Designing a minibinder against an organic solvent tolerance-like domain

A phenylalanine on a loop, with an isoleucine beside it, was the landmark of this site on the organic solvent tolerance-like N-terminal domain-containing protein from Halobacteriovoraceae. The binder was a helical minibinder of 65 residues. All structures and binding effects described here were model predictions, and experiments might show otherwise.

Target sequence: MKKKILVPLFMSLLPFTSLMASEATILKVSKTINSKNVLHYKVEYDERTCEIRSDVFADWKMGEEDGRWKPLSESAGFIEKPLRPHSSILSGSEVIFVTESMNEFASKKIIDHEQVTVRAERDESGNCSLTNEIIIKGRRFNVTQLHSKVTIFGSVKWVEVYAEDESGKQVKMKF

Starting binder: SEVRRRLEAGIYAEFRYYRESPNQGEPAMDEVERRVNALFAEARRLDPSISNWRFDQIVYEARNA

Predicted complex (target, then binder):
């Protein structure tokens, strides 16, 4: 729960930092024409509980705007519509989302399914790790970046996928 | 500005040309894309304030006109 509820009797025992959500980038998207503009898909999560606290949202890093971040949700709608995430929280450790662009990738068999799973799990050191799961030719990947050539007609010509496989090995695939 | 308006008009004209063309398909789309990219490159040279985001916006609108 993101609401700050103070219990008067034990207020001095509640650590201030435990009430703040952290933010994680779970997927980057870029295009050849707009390579300076990188879209980050993100979730908010609670580091202490390792629980996802938000739907997936997205921010632009706009190279021509002094590298400042701009929320995708503040855009006019038509230009950013294919990138808008439609997400559902499944549990405290799992959220799913889809975009029209991911649906296009699935229809072209670049990825097996348009639905992207995001998971929060503690690693061996006890740190909360936020990763995605995208299935490509039956194998699970944590995809760090999708870099694509999208035509002015909206067609995907090719996609470069930068990912970690199940063993943690960095891989690059082109479709 | 005048450069931006010319860019917009040129991009709209290219998509209209394509929609009204009897020969459609990937080669024709590639040719339109080359000409649109050339219009953008020239517009940027004349008016550097025209952003990639603005270009994408014009293209989206022209494609759906």
């Amino acid at each position: 729960m993101k609401k700050k509820i103070l219990v008067p009797l034990f207020m001095s025992l509640l650590p201030f930092t435990s009430l703040m959500a952290s933010e994680a980038t779970i997927l980057k998207v870029s295009k050849t024409i707009n390579s300076k503009n990188v879209l980050h898909y993100k979730v908010e999560y609670d580091e202490r509980t390792c629980e996802i606290r938000s739907d997936v949202f997205a921010d632009w890093k706009m190279g021509e705007e002094d590298g400042r971040w701009k929320p995708l949700s503040e855009s006019a709608g038509f230009i950013e519509k294919p990138l808008r995430p439609h997400s559902s929280i499944l549990s405290g450790s799992e959220v799913i989302f889809v975009t029209e662009s991911m649906n296009e990738f699935a229809s072209k068999k670049i990825i097996d399914h348009e639905q992207v799973t995001v998971r929060a799990e503690r690693d061996e050191s006890g740190n909360c790790s936020l990763t995605n799961e995208i299935i490509i030719k039956g194998r699970r990947f944590n995809v760090t970046q999708l870099h694509s050539k999208v035509t002015i007609f909206g067609s995907v010509k090719w996609v470069e996928v930068y990912a970690e496989d199940e063993s943690g090995k960095q891989v690059k695939m082109k479709f | 500005s005048e450069v931006r308006r010319r860019l917009e008009a040129g991009i709209y004209a290219e998509f209209r040309y394509y929609r009204e063309s009897p020969n459609q398909g990937e080669p024709a789309m590639d040719e339109v894309e080359r000409r649109v990219n050339a219009l953008f490159a020239e517009a940027r040279r004349l008016d550097p304030s025209i952003s990639n985001w603005r270009f994408d916006q014009i293209v989206y609108e022209a494609r759906n006109a």

At the start, the binder's F15, Y18, M29, V32 and R63 surrounded that phenylalanine, target F153, while its F15, E33, V36 and V59 lay against target I152. Acidic residues on helix 2 paired with target K149 and K157, and helix 3 reached target N34, M62, E64 and F78. Every substitution was made in the binder, starting from the incumbent, the best design up to that point.

E33D shortened a helix 2 glutamate that formed a salt bridge with target K149, packed against T151 and I152, and hydrogen-bonded to the I152 backbone. The variant outperformed the starting design in silico and became the incumbent. Aspartate kept all these interactions, although binder R63 stopped packing against target F153. A shorter acid may pay less to be held still, but the contacts did not explain the gain.

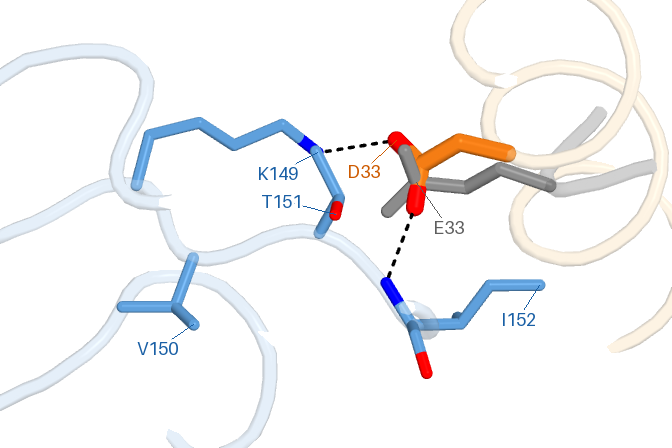
E33D beside target K149, T151 and I152, with the old side chain gray, the new one orange and target residues blue. These views use one predicted model apiece and draw its polar contacts as dashes; the description keeps to bonds found in a majority of the models.

F15E, M29E, N52F and R63M came together. Binder F15 had touched target I152 and F153, M29 had touched F153, N52 had hydrogen-bonded to N34 and E64, and R63 to the I152 backbone. The calculation strongly disfavored the variant and found no reliable binding mode. Putting acids against a hydrophobic loop while removing hydrogen-bonding side chains was plausibly costly, though no single substitution could be blamed.

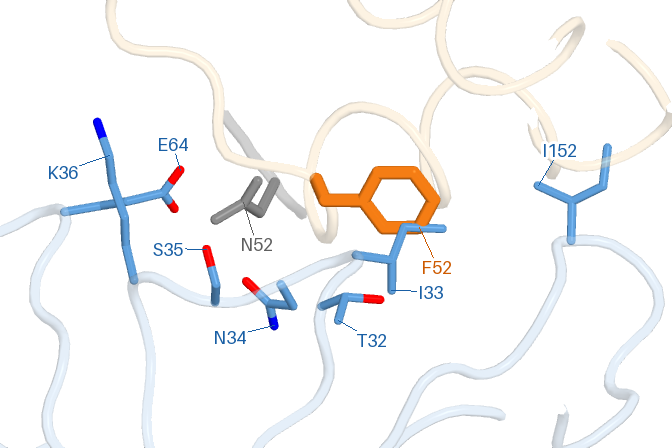
N52F near target N34, K36 and E64, superposed on the earlier design's pose.

F15T, D33K, N52K and V59I altered the binder's aromatic contact with target I152 and F153, its acid facing K149, its hydrogen bonds to N34 and E64, and a valine against I152. This variant scored far below the incumbent and could not be placed with confidence. A lysine facing target K149 would turn attraction into repulsion, and threonine would cover less of the loop, so either could have contributed.

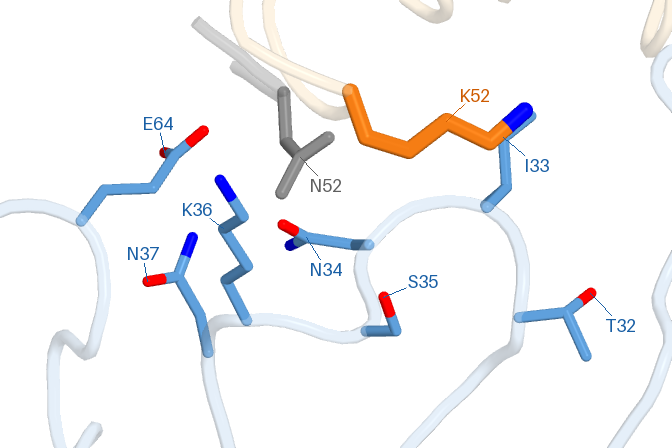
N52K near target N34, K36 and E64, overlaid on the earlier design's pose.

M29Y replaced the helix 2 methionine that rested on target F153. It was predicted to diminish binding sharply, leaving the binder's position uncertain. A rigid ring probably could not adapt to that space as a flexible chain had.

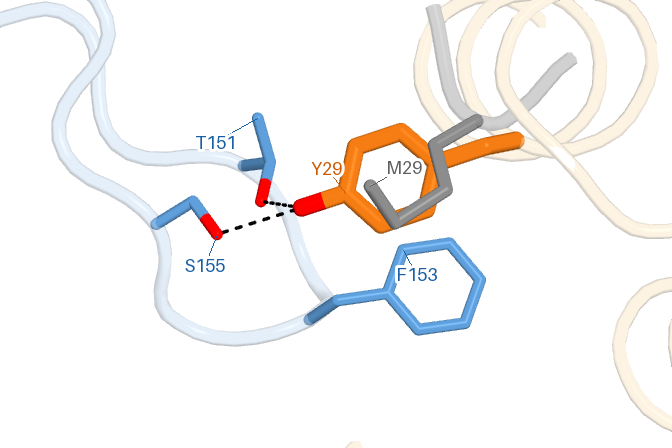
M29Y with target T151, F153 and S155.

V32L enlarged another helix 2 neighbor of target F153. The variant underperformed by a wide margin in silico, even though leucine touched both I152 and F153. The added contact did not explain the loss; perhaps the longer side chain crowded the loop.

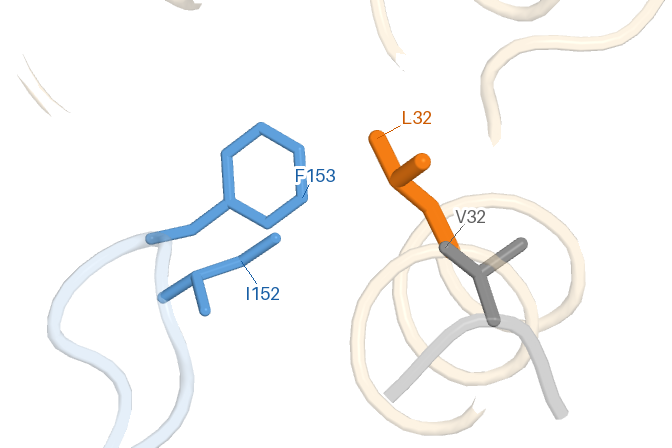
V32L next to target I152 and F153.

Y18E, V36I and F55W changed binder residues that lay against target F153, I152 and I33, respectively. The combination was heavily disfavored by the calculation, with no dependable complex. Replacing an aromatic neighbor of F153 with a charge was one possible cause, and extra bulk at the other positions was another.

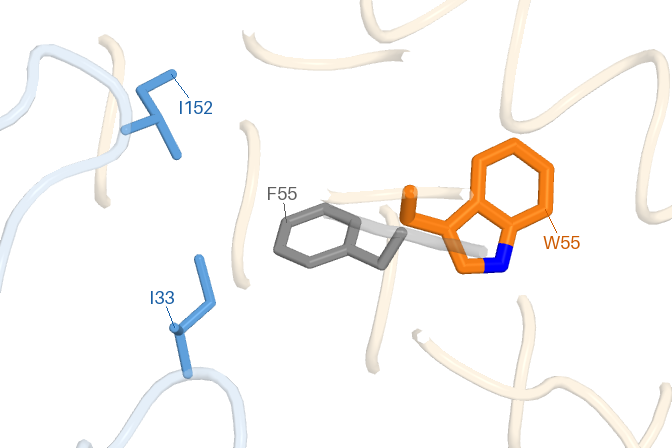
F55W near target I33 and I152, shown on the earlier design's pose.

D33V, V59F and Y60W affected the acid paired with target K149 and the helix 3 residues touching target I152 and F78. The variant scored far below the incumbent, and its placement was unresolved. Valine could supply neither the salt bridge nor the side-chain hydrogen bond, and the larger rings may have been hard to accommodate.

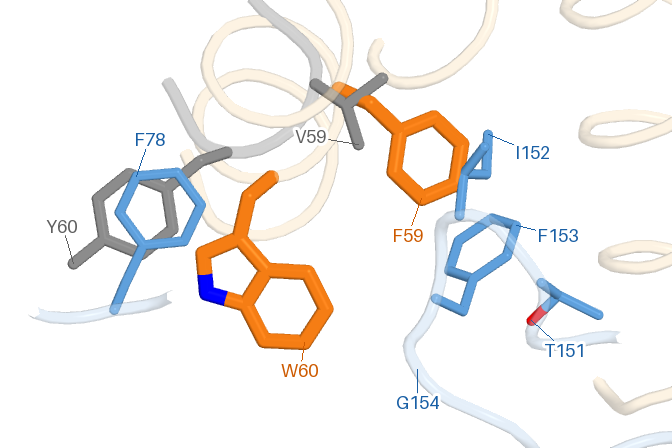
Y60W and V59F near target F78, I152 and F153, superposed on the earlier design's pose.

D30T exchanged the helix 2 aspartate that formed a salt bridge with target K157. A large drop in binding was predicted, and no convincing pose emerged. Since this was the only substitution, the ion pair probably mattered, although threonine's modest helix propensity could also have played a part.

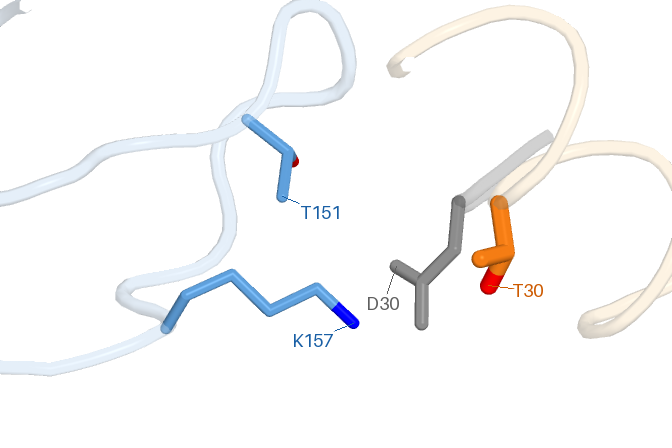
D30T with target T151 and K157.

N52D, D56Q and V59I all fell on helix 3. Binder N52 had hydrogen-bonded to target N34 and E64, D56 had only grazed I33, N34, F78 and I79, and V59 had touched I152. The calculation favored this variant, and all three substitutions were carried forward. D52 hydrogen-bonded to the backbone of target S35 and K36 and kept its own backbone bond to E64, despite the nearby like charge. Q56 packed against target I33 and N34, I59 reached I33 as well as I152, and binder R44 now leaned on target K36. A carboxylate suits backbone amides, and the longer side chains may have filled gaps, but their shares could not be separated.

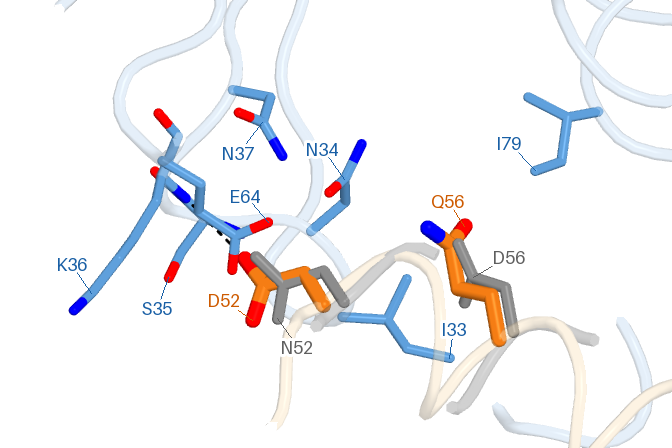
N52D and D56Q with target I33, N34, S35, K36 and E64.

Y18F, M29P, D33E and Q56D changed two binder neighbors of target F153 and restored the original residues at the contacts with K149 and with I33 and N34. The variant fell far below the incumbent in silico, without a trustworthy pose. Proline was a natural suspect because it disrupts helices, though the reversions may have added to the cost.

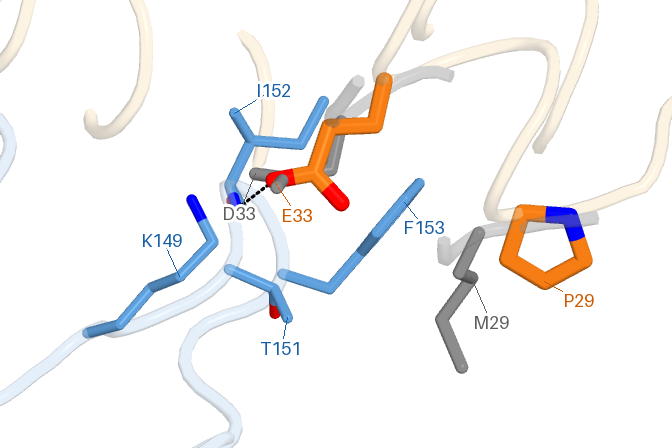
D33E and M29P near target K149, T151, I152 and F153.

Q57E put a charge on a helix 3 residue that only brushed target F78. It scored about level with the incumbent and was not kept. Glutamate remained just as peripheral, which probably explained the indifference, and binder R44 lost its packing against target K36.

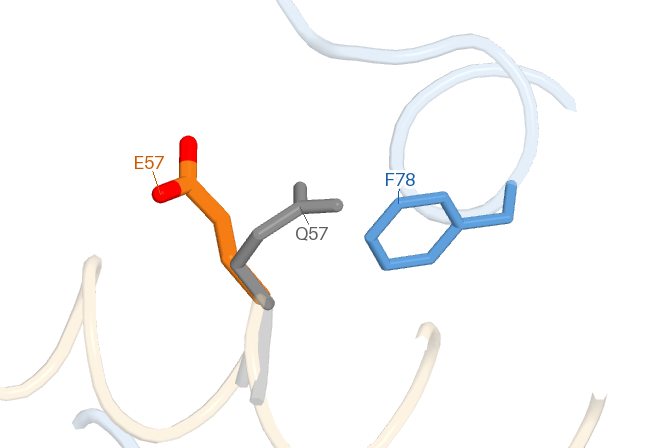
Q57E beside target F78.

R6E, M29K, N37F and S51T were tried together. Binder R6 had no persistent target contact, M29 lay on target F153, N37 skimmed K149 and I152, and S51 skimmed E64. The set was predicted to boost binding and became the incumbent. Binder F37 packed against target I33 and I152, T51 settled against E64, and E6 stayed clear of the target. K29 still lay on F153, presumably through its flexible aliphatic stem. The ring spanning both isoleucines was an attractive explanation, but it was never tested alone.

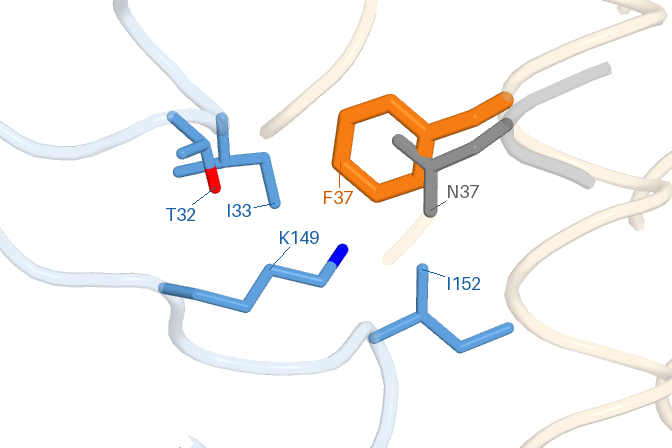
Binder N37F with target T32, I33, K149 and I152.

V32L was then made in this new background, where the valine still touched target F153. It scored below the incumbent. Leucine again reached both I152 and F153, and its failure in two backgrounds suggested that the space suited the smaller valine.

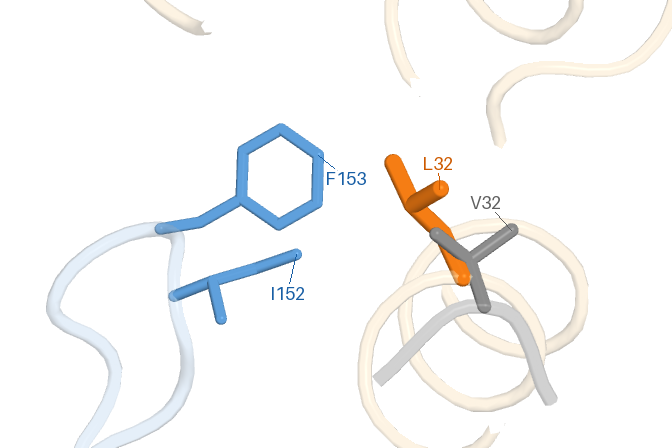
V32L against target I152 and F153.

F15M, K29V, V32Y and W53Q changed three binder residues around target F153, along with the tryptophan lying across target N34, N37, W60, M62 and I79. The calculation strongly disfavored the variant and gave no reliable complex. Glutamine could hardly replace so broad a ring, and tyrosine may have overfilled position 32, but the effects were confounded.

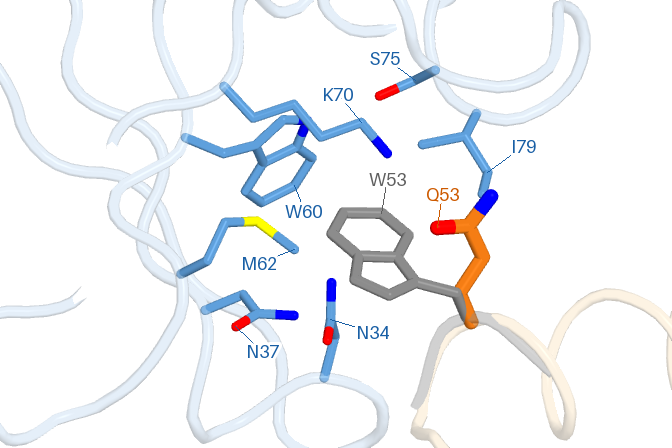
W53Q with target N34, N37, W60, M62 and I79.

Y18F, V32P and D52S altered two binder contacts with target F153 and the aspartate bonded to the backbone of S35 and K36. The variant underperformed greatly in silico, with no settled binding mode. Proline could have distorted helix 2, and serine may have fallen short of the loop. Y18F had appeared only alongside a proline, so the value of the tyrosine hydroxyl remained unknown.

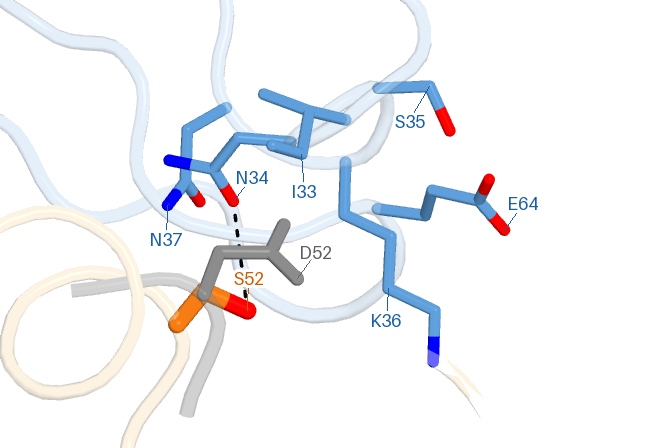
D52S near target N34, S35, K36 and E64.

F37Q, Q57K and R63D replaced the binder's ring against target I33 and I152, a glutamine marginally touching A76 and F78, and the arginine bonded to the I152 backbone. Binding was predicted to diminish greatly, and the pose was uncertain. Lost hydrophobic cover and the removal of arginine's hydrogen-bond donors were both plausible causes.

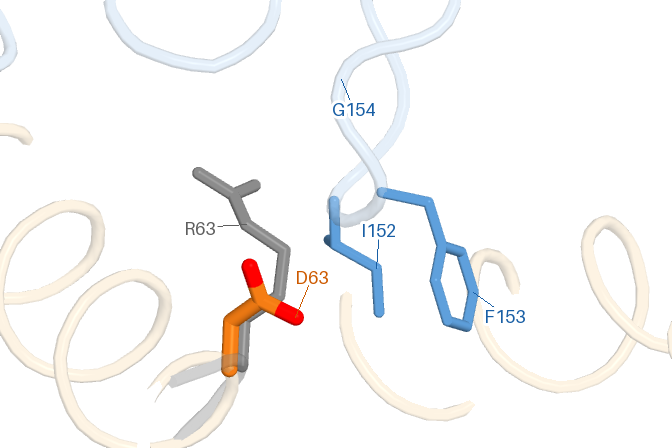
R63D near target I152, F153 and G154, overlaid on the earlier design's pose.

The best design overall therefore carried R6E, M29K, E33D, N37F, S51T, N52D, D56Q and V59I. It scored far above the starting design, with a confidently predicted interface.

Final binder: SEVRRELEAGIYAEFRYYRESPNQGEPAKDEVDRRVFALFAEARRLDPSITDWRFQQIIYEARNA

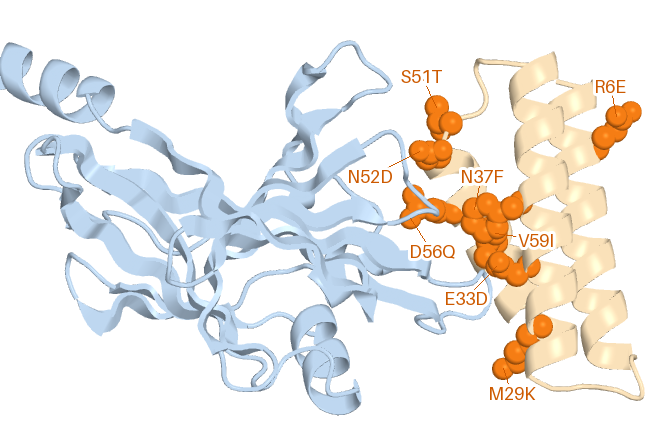
The final complex, with the target pale blue, the binder pale orange and side chains that differ from the start as orange spheres.

The predictions favored close-fitting hydrophobic cover for target I152 and F153, supplied by binder F15, Y18, V32 and V36 and a flexible methionine or lysine at 29, with F37 and I59 extending it to target I33. They favored aspartates at binder 30 and 33 facing target K157 and K149, with D33 and R63 also bonding to the I152 backbone. Along helix 3, the preferred design placed D52 against the backbone of target S35 and K36, the broad ring of W53 on target W60 and M62, F55 and Q56 on I33, and Y60 on F78. The clearest things to avoid, each shown by a single substitution, were leucine at binder 32, tyrosine at 29 and trading the acid at 30 for threonine. Helix prolines, acids in place of the aromatics around target F153, and loss of the acid at binder 33 also looked unfavorable, though only in combination with other substitutions.